Engineer: The target is a DUF309 domain-containing protein from a Deltaproteobacteria bacterium, and the binder is a 63-residue minibinder.

Target sequence: MADALDLIRSRQWFEAHESLEDLWREAEGKRRRHLQGLLHIVVSLEHLRRGNPRGCQGQWDKARQRLADVPPCFAGLEIPGWMDELEVFFRRLDLAAAAEARLFTQPIPEIETWPIPALAQDNSTMR

Starting binder: PTREEIEEAIRDYERARSNLAQDYEYYVRKGENPFKSIWFQSAAEMFAEARERLERLLREAAQ

Co-folded model of the target and the binder:
């Protein structure tokens, strides 16, 4: 799990999906459903990195379905907050229209600016 | 369908086929089963969709 968290937060989507799949294959019940949803998020972002709007949209739809009931903290990450940021991000990309047209119509920002999830205990302010 | 639409669908089909073949080789080289990968499943869906779209456009053009 820690390796997957580091990979997600460093935007290494493909590697993150490989690490998450190992955990997903051994998981059961609600944890398995939520891990699959997380896999769908990272796969959607890898499609975005490769410029594939249909793949991005399709995987994002699957992620929302699997993570609809995810707790505020899952796998050490604030997943609902990340999904809220991704919803805004994909809307700015006009992802639904891009998927229909099979081509992104908005500029894709540099990958270093793409939303990443906060660590579940990363809400302290140092003073 | 226009000639441009058909040509675009052919390019998309060829790209999706090539991408899927590269993904398959990647997993085989790693000694992993591609059919148990969500990434490979996604790539296969993209190929199937591109093939279906091309087939539909060709059928419409032949009418």
């Amino acid at each position: 799990m820690a390796d997957a968290l580091d990979l997600i937060r460093s935007r290494q989507w493909f590697e993150a999906h490989e690490s998450l799949e190992d955990l997903w294959r051994e998981a059961e019940g609600k944890r398995r459903r939520h891990l699959q949803g997380l896999l769908h998020i990272v796969v959607s972002l890898e499609h975005l990195r490769r410029g594939n709007p249909r793949g991005c949209q399709g995987q994002w739809d699957k992620a929302r379905q699997r993570l609809a009931d995810v707790p505020p903290c899952f796998a050490g990450l604030e997943i609902p907050g990340w999904m809220d940021e991704l919803e805004v991000f994909f809307r700015r990309l006009d992802l639904a229209a891009a998927a229909e047209a099979r081509l992104f119509t908005q500029p894709i920002p540099e990958i270093e600016t793409w939303p990443i999830p906060a660590l579940a205990q990363d809400n302290s302010t140092m003073r | 369908p226009t000639r441009e639409e058909i040509e675009e669908a052919i390019r998309d089909y060829e790209r999706a086929r090539s991408n899927l073949a590269q993904d398959y080789e990647y997993y085989v080289r790693k000694g992993e089963n591609p059919f148990k990968s969500i990434w490979f499943q996604s790539a296969a869906e993209m190929f199937a969709e591109a093939r279906e779209r091309l087939e539909r456009l060709l059928r419409e053009a032949a009418q």

What is the site like?

Analyst: It is mostly helical, with hydrophobic Phe14, Leu39 and Val43 lying among histidines, acidic Glu18 and Glu21, and basic Arg50, Arg54 and Arg102. The binder meets it with two helices and their connecting loop. All structures and binding changes here are predictions, not measurements. Each trial is compared with the template, the best design so far.

Engineer: What happens with tryptophan in place of Tyr26 and phenylalanine in place of Glu49?

Analyst: Predicted binding is greatly reduced. In the template, Tyr26 on helix 1 rests against target Phe14 and hydrogen-bonds to Glu18, while Glu49 on helix 2 pairs with target Arg54. The variant cannot be placed reliably, so blaming the loss of those polar links is an inference.

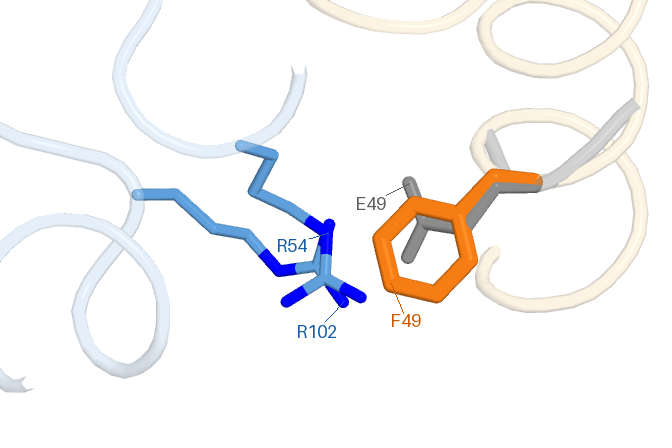
Phenylalanine (orange) in place of Glu49 (gray), laid onto the template's pose, with target Arg54 and Arg102 in blue. In every panel, a dashed line is a polar contact in that particular model; only those that persist from model to model count as bonds in the text.

Engineer: And serine in place of Asp23, with methionine in place of Ile38?

Analyst: Predicted affinity is much lower. Position 23 loses a marginal contact with target Arg50. Met38, early in helix 2, keeps target Leu39 and trades Trp24 for His40 and Val43. These contacts do not explain so large a drop.

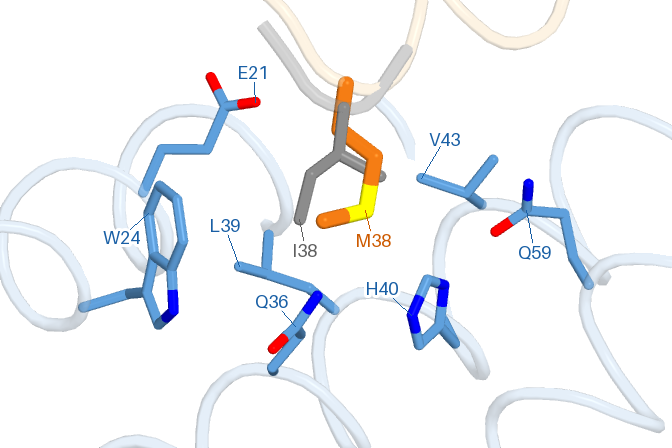
Methionine in place of Ile38, with target Trp24, Leu39, His40 and Val43.

Engineer: What about isoleucine in place of Ser37 and methionine in place of both Ile38 and Trp39?

Analyst: Predicted affinity decreases sharply, and no dependable pose emerges. The template's Trp39 occupies a pocket of target Phe14, His17, Val43, Glu46, His47 and Arg50. Changing it along with two neighbours may unsettle that anchor.

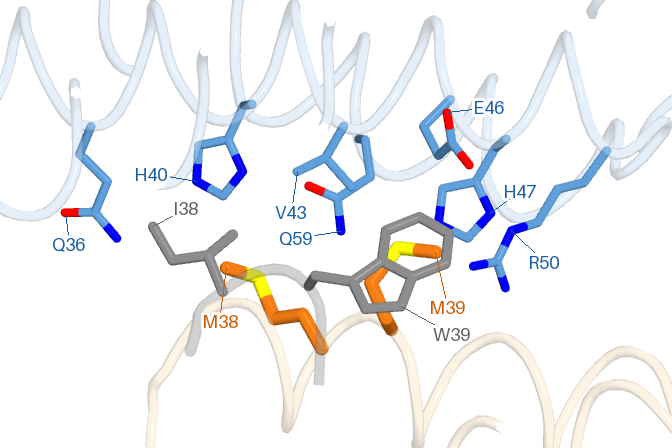
Methionine in place of Trp39 and Ile38, with target His40, Val43, His47 and Arg50.

Engineer: Phenylalanine in place of Trp39, and arginine in place of Glu45?

Analyst: Predicted binding is strongly reduced. Phe39 touches the same pocket residues, but Arg45 on helix 2 loses the salt bridge to target Lys62. A poorer ring fit or the charge reversal could be responsible.

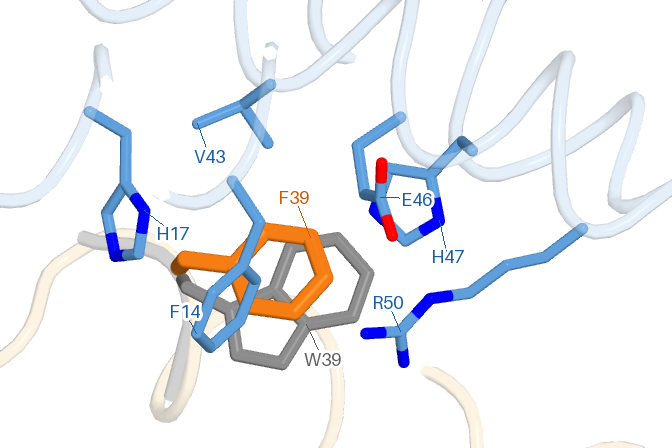
Phenylalanine in place of Trp39, with target Phe14, His17, Val43 and His47.

Engineer: How do phenylalanine in place of Met46 and aspartate in place of Glu49 fare?

Analyst: They give far lower predicted affinity. Position 46 moves from target Arg54 and Gly55 to Asn52, and binder Glu45 loses target Lys62. Yet Asp49 pairs with both target Arg54 and Arg102, so the contacts offer no clear cause.

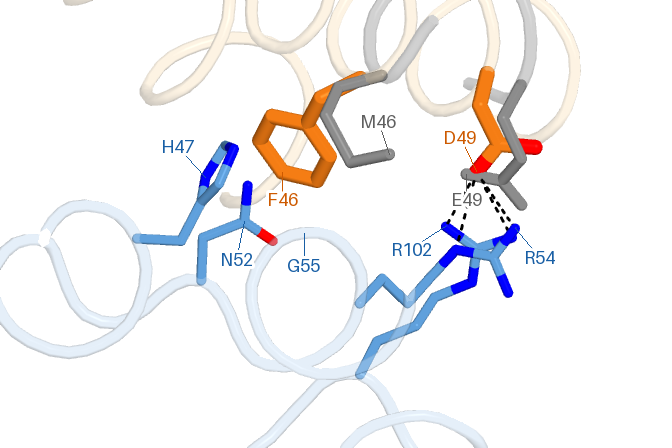
Phenylalanine in place of Met46 and aspartate in place of Glu49, with target Asn52, Arg54 and Arg102.

Engineer: What of lysine in place of Glu32, with methionine in place of Ile38?

Analyst: Predicted binding is reduced. In the loop, Lys32 turns a like-charge encounter with target Glu18 into a salt bridge, but binder Lys30 loses its own bridge to that residue, perhaps cancelling the benefit. Met38 exchanges target Trp24 for His40.

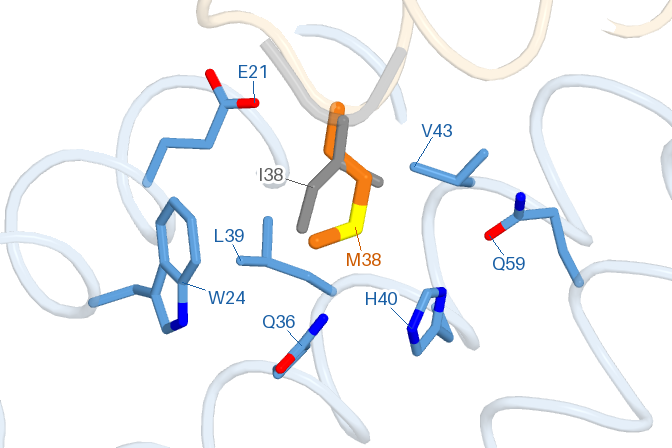
Methionine in place of Ile38, with target Glu21, Trp24, Leu39 and His40.

Engineer: Aspartate in place of Glu45, and glutamate in place of Arg53?

Analyst: Predicted affinity decreases. Asp45 still pairs with target Lys62, and Glu53 removes a positive charge beside target Arg102 without forming a salt bridge. Binder Met46 shifts from target Arg54 to Asn52. None of this clearly accounts for the loss.

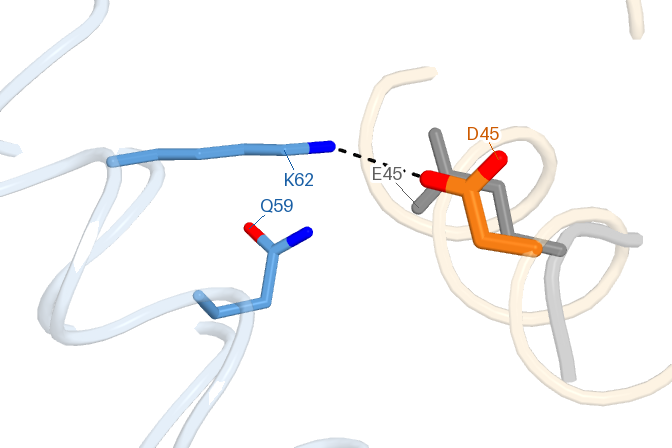
Aspartate in place of Glu45, with target Gln59 and Lys62.

Engineer: Take serine in place of Ile38, threonine in place of Ser42 and aspartate in place of Met46.

Analyst: Predicted binding is greatly reduced, with no trustworthy placement. In the template, Ile38 covers target Trp24 and Leu39, and Ser42 hydrogen-bonds to target His47. Small polar side chains at 38 and 46 probably sacrifice hydrophobic packing along helix 2.

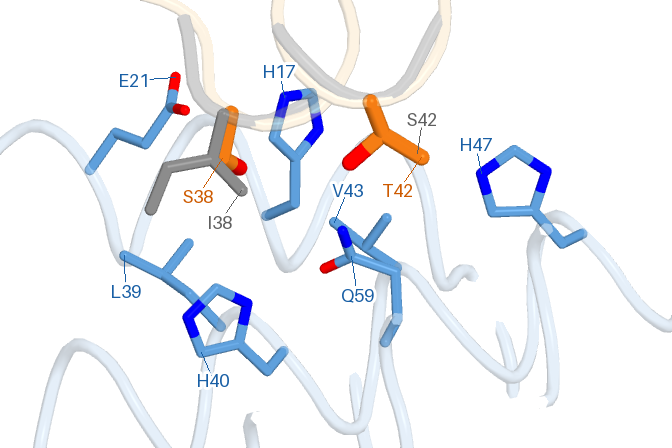
Serine in place of Ile38 and threonine in place of Ser42, laid onto the template's pose, with target Leu39, Val43 and His47.

Engineer: And aspartate in place of Lys36, with asparagine in place of both Ser37 and Trp39?

Analyst: Predicted affinity is far lower, and the binder's position is uncertain. Lys36 bonds to target Arg25 through the backbone in the template, so its side chain may matter less. Small, polar Asn39 seems a poor filler for the pocket, though this trial does not isolate it.

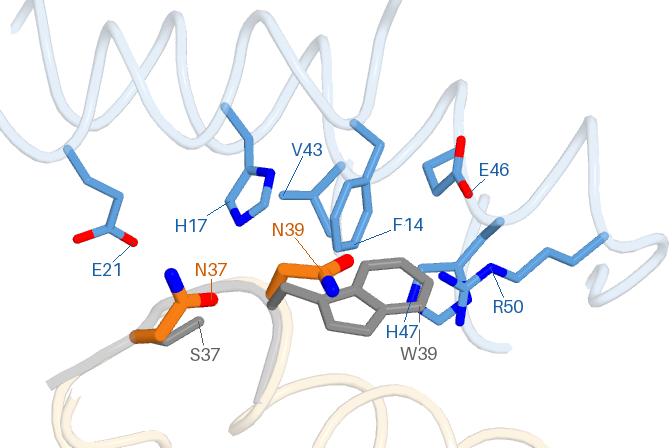
Asparagine in place of Trp39 and Ser37, with target Phe14, His17, Glu21 and Val43.

Engineer: What follows from phenylalanine in place of Tyr27, aspartate in place of Ser42 and arginine in place of Met46?

Analyst: A large decrease in predicted affinity, without a reliable pose. Arg46 puts a positive charge where methionine lay against target Arg54, and Asp42 puts a charge where serine bonded to target His47. Either could be costly.

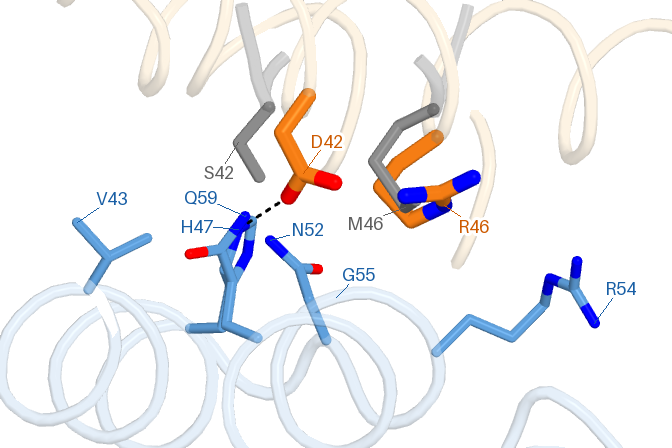
Arginine in place of Met46 and aspartate in place of Ser42, with target His47, Arg54 and Gln59.

Engineer: Phenylalanine in place of Ile38, and isoleucine in place of Glu49?

Analyst: Predicted binding is much reduced. Phe38 leaves target Trp24 and spreads across Glu21, Gln36, Leu39, His40 and Val43, while Ile49 gives up the salt bridge to target Arg54. The ring may be too bulky, or its wider contact may not repay the lost charge pair.

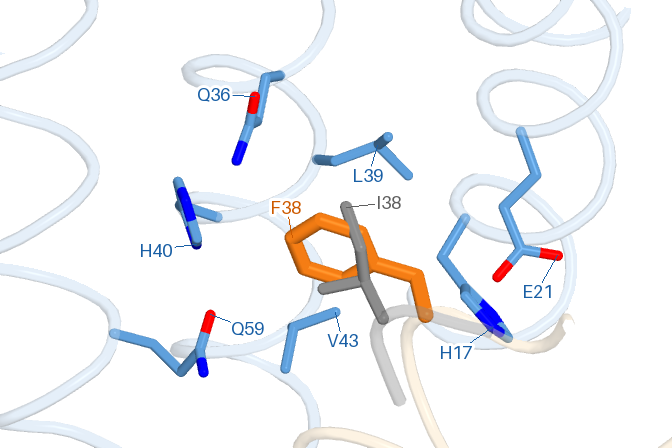
Phenylalanine in place of Ile38, with target Gln36, Leu39, His40 and Val43.

Engineer: How about phenylalanine in place of Tyr27 and glutamine in place of Ser37?

Analyst: Predicted affinity decreases steeply, and the complex is poorly defined. Tyr27 only grazes target Phe14 and His17, and Ser37 is equally marginal, so their contacts explain little. The loop may need a small residue at 37.

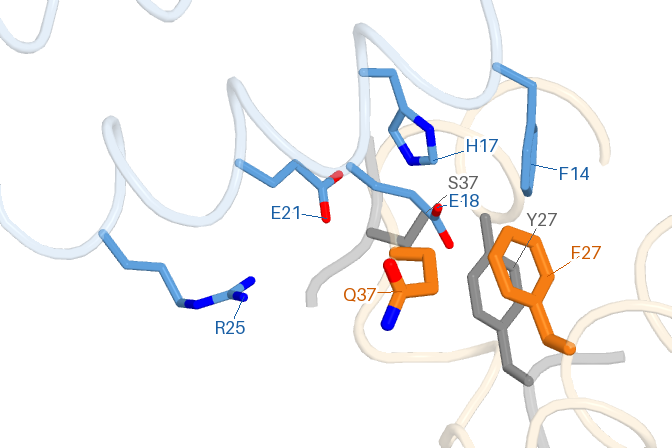
Phenylalanine in place of Tyr27 and glutamine in place of Ser37, with target Phe14, His17, Glu21 and Arg25.

Engineer: And tryptophan in place of Met46, with histidine in place of Arg53?

Analyst: Predicted binding is improved, and this becomes the template. Position 46 leaves target Arg54 and Gly55 for Arg50 and Asn52, whose flat polar groups can suit an indole ring. His53 replaces like-charge proximity to target Arg102 with a hydrogen bond. Helix 1 also engages: binder Arg15 bonds to the backbone of target Gly51, and binder Asn19 and Asp23 reach target Arg50. The bridge from Glu45 to target Lys62 disappears, so it seems dispensable. Neither mutation can take sole credit.

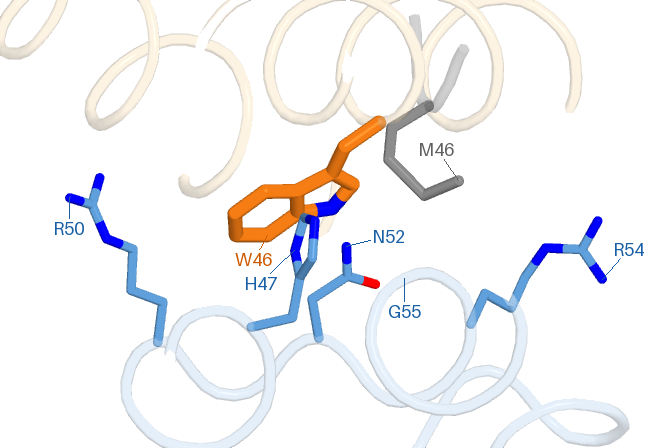
Tryptophan in place of Met46, with target Arg50, Asn52, Arg54 and Gly55.

Engineer: On this template, what do lysine in place of Glu32 and methionine in place of Ile38 do?

Analyst: Predicted affinity is higher, and both are carried forward. Lys32 again replaces repulsion with a salt bridge to target Glu18, now with no contact lost elsewhere. Met38 keeps the backbone bond to target Glu21 and leaves Trp24 for Leu39, His40 and Val43. The same pair reduced predicted binding earlier, so its value appears to depend on the surrounding interface.

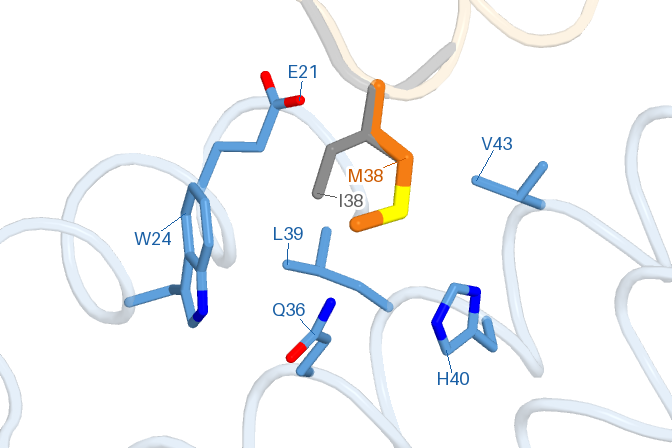
Methionine in place of Ile38, with target Glu21, Leu39, His40 and Val43.

Engineer: What about phenylalanine in place of Tyr27, methionine in place of Trp39 and aspartate in place of Glu49?

Analyst: Predicted affinity increases, and all three join the template. Phe27 stays against target Phe14, Met39 touches the same pocket residues as tryptophan, and Asp49 keeps the bridges to target Arg54 and Arg102. Some hydrogen bonds vanish, including that from His53 to target Arg102. Flexible methionine may fit more comfortably, but the contacts do not establish why. Each mutation appeared earlier in a losing combination.

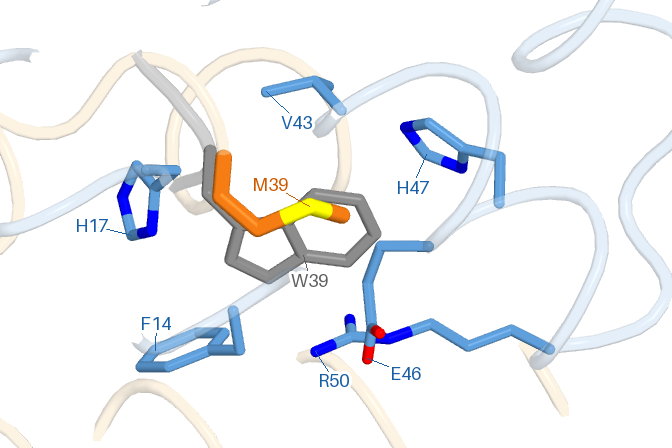
Methionine in place of Trp39, with target Phe14, His17, Val43 and Arg50.

Engineer: Phenylalanine in place of Met39, and glutamine in place of Ser42?

Analyst: Predicted binding is sharply reduced. Both positions lose target His47, with Gln42 turning to target Gln59, and binder Ser37 loses its hydrogen bond to target His17. Releasing those histidine contacts plausibly loosens the centre of the interface.

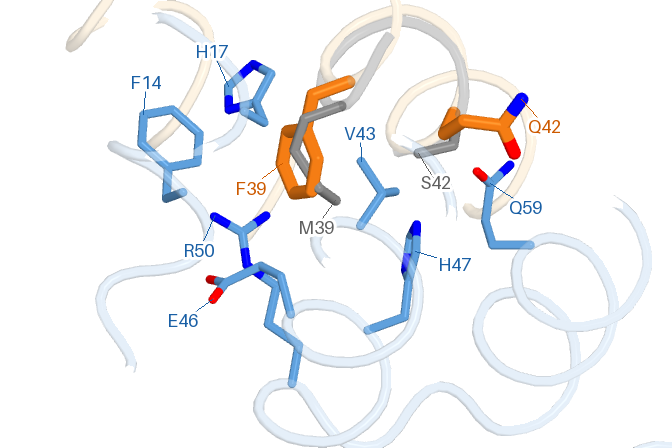
Phenylalanine in place of Met39 and glutamine in place of Ser42, with target His17, His47 and Gln59.

Engineer: Consider asparagine in place of Asp23, tyrosine in place of Phe27 and arginine in place of Trp46.

Analyst: Predicted affinity is much lower. Tyr27 still meets target Phe14, but target Arg50 loses its salt bridge to position 23 and its packing with binder positions 39 and 46. Removing an acid and adding a positive charge probably suits this basic patch badly.

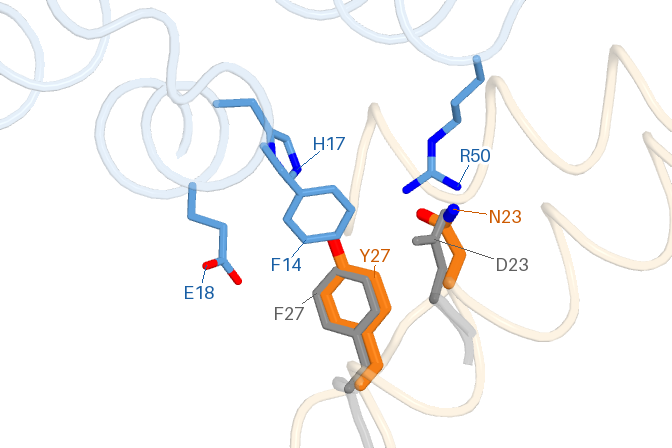
Tyrosine in place of Phe27 and asparagine in place of Asp23, with target Phe14 and Arg50.

Engineer: And valine in place of Ser42, with lysine in place of Asp49?

Analyst: Predicted binding is essentially unchanged, so the template stays. Val42 gives up the hydrogen bond to target His47 but nestles among Val43, His47, Gly55 and Gln59. Lys49 loses both arginine salt bridges. Added packing may offset the lost attraction.

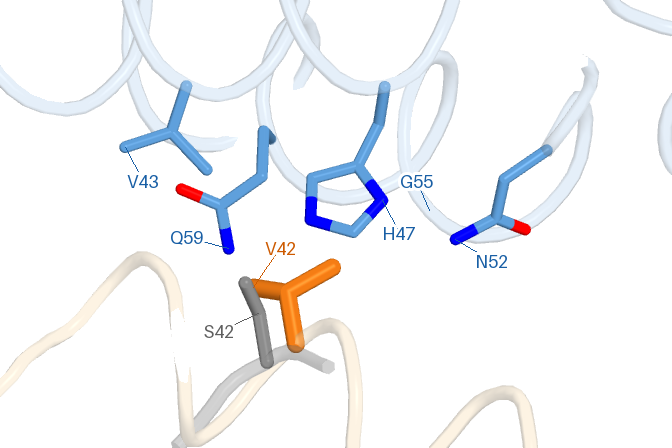
Valine in place of Ser42, with target Val43, His47, Gly55 and Gln59.

Engineer: Which design is best overall?

Analyst: The one carrying Phe27, Lys32, Met38, Met39, Trp46, Asp49 and His53. Its predicted affinity is far higher than the starting binder's, and its interface is modelled with confidence.

Final binder: PTREEIEEAIRDYERARSNLAQDYEYFVRKGKNPFKSMMFQSAAEWFADAREHLERLLREAAQ

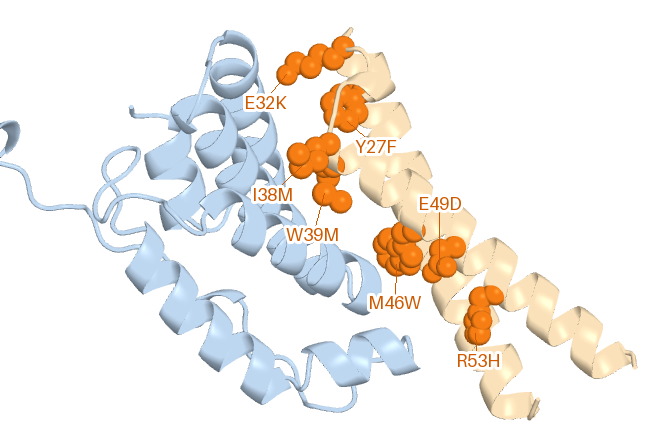
The final complex, with the target pale blue, the binder pale orange and the side chains that differ from the start as orange spheres.

Engineer: What does this target want from a binder?

Analyst: The predictions favor hydrophobic side chains at binder positions 38 and 39, here methionines, covering target Leu39, His40 and Val43 and the pocket between Phe14 and His47. Binder position 42 does best when compact and touching target His47. Aromatics at 26 and 27 cover target Phe14, and tryptophan at 46 lies against target Arg50 and Asn52.

Around that core, they favor complementary charge: lysine at 32 for target Glu18, an acid at 23 for target Arg50, and histidine at 53 beside target Arg102. An acid at 49 suits target Arg54 and Arg102, although its loss is tolerated alongside valine at 42.

They disfavor combinations with small polar residues at 38 or 39, phenylalanine at either, a charge at 46, or a replacement for binder Ser37. Every trial combines mutations, so these preferences are inferences, and a mutation that loses on one template can gain on another.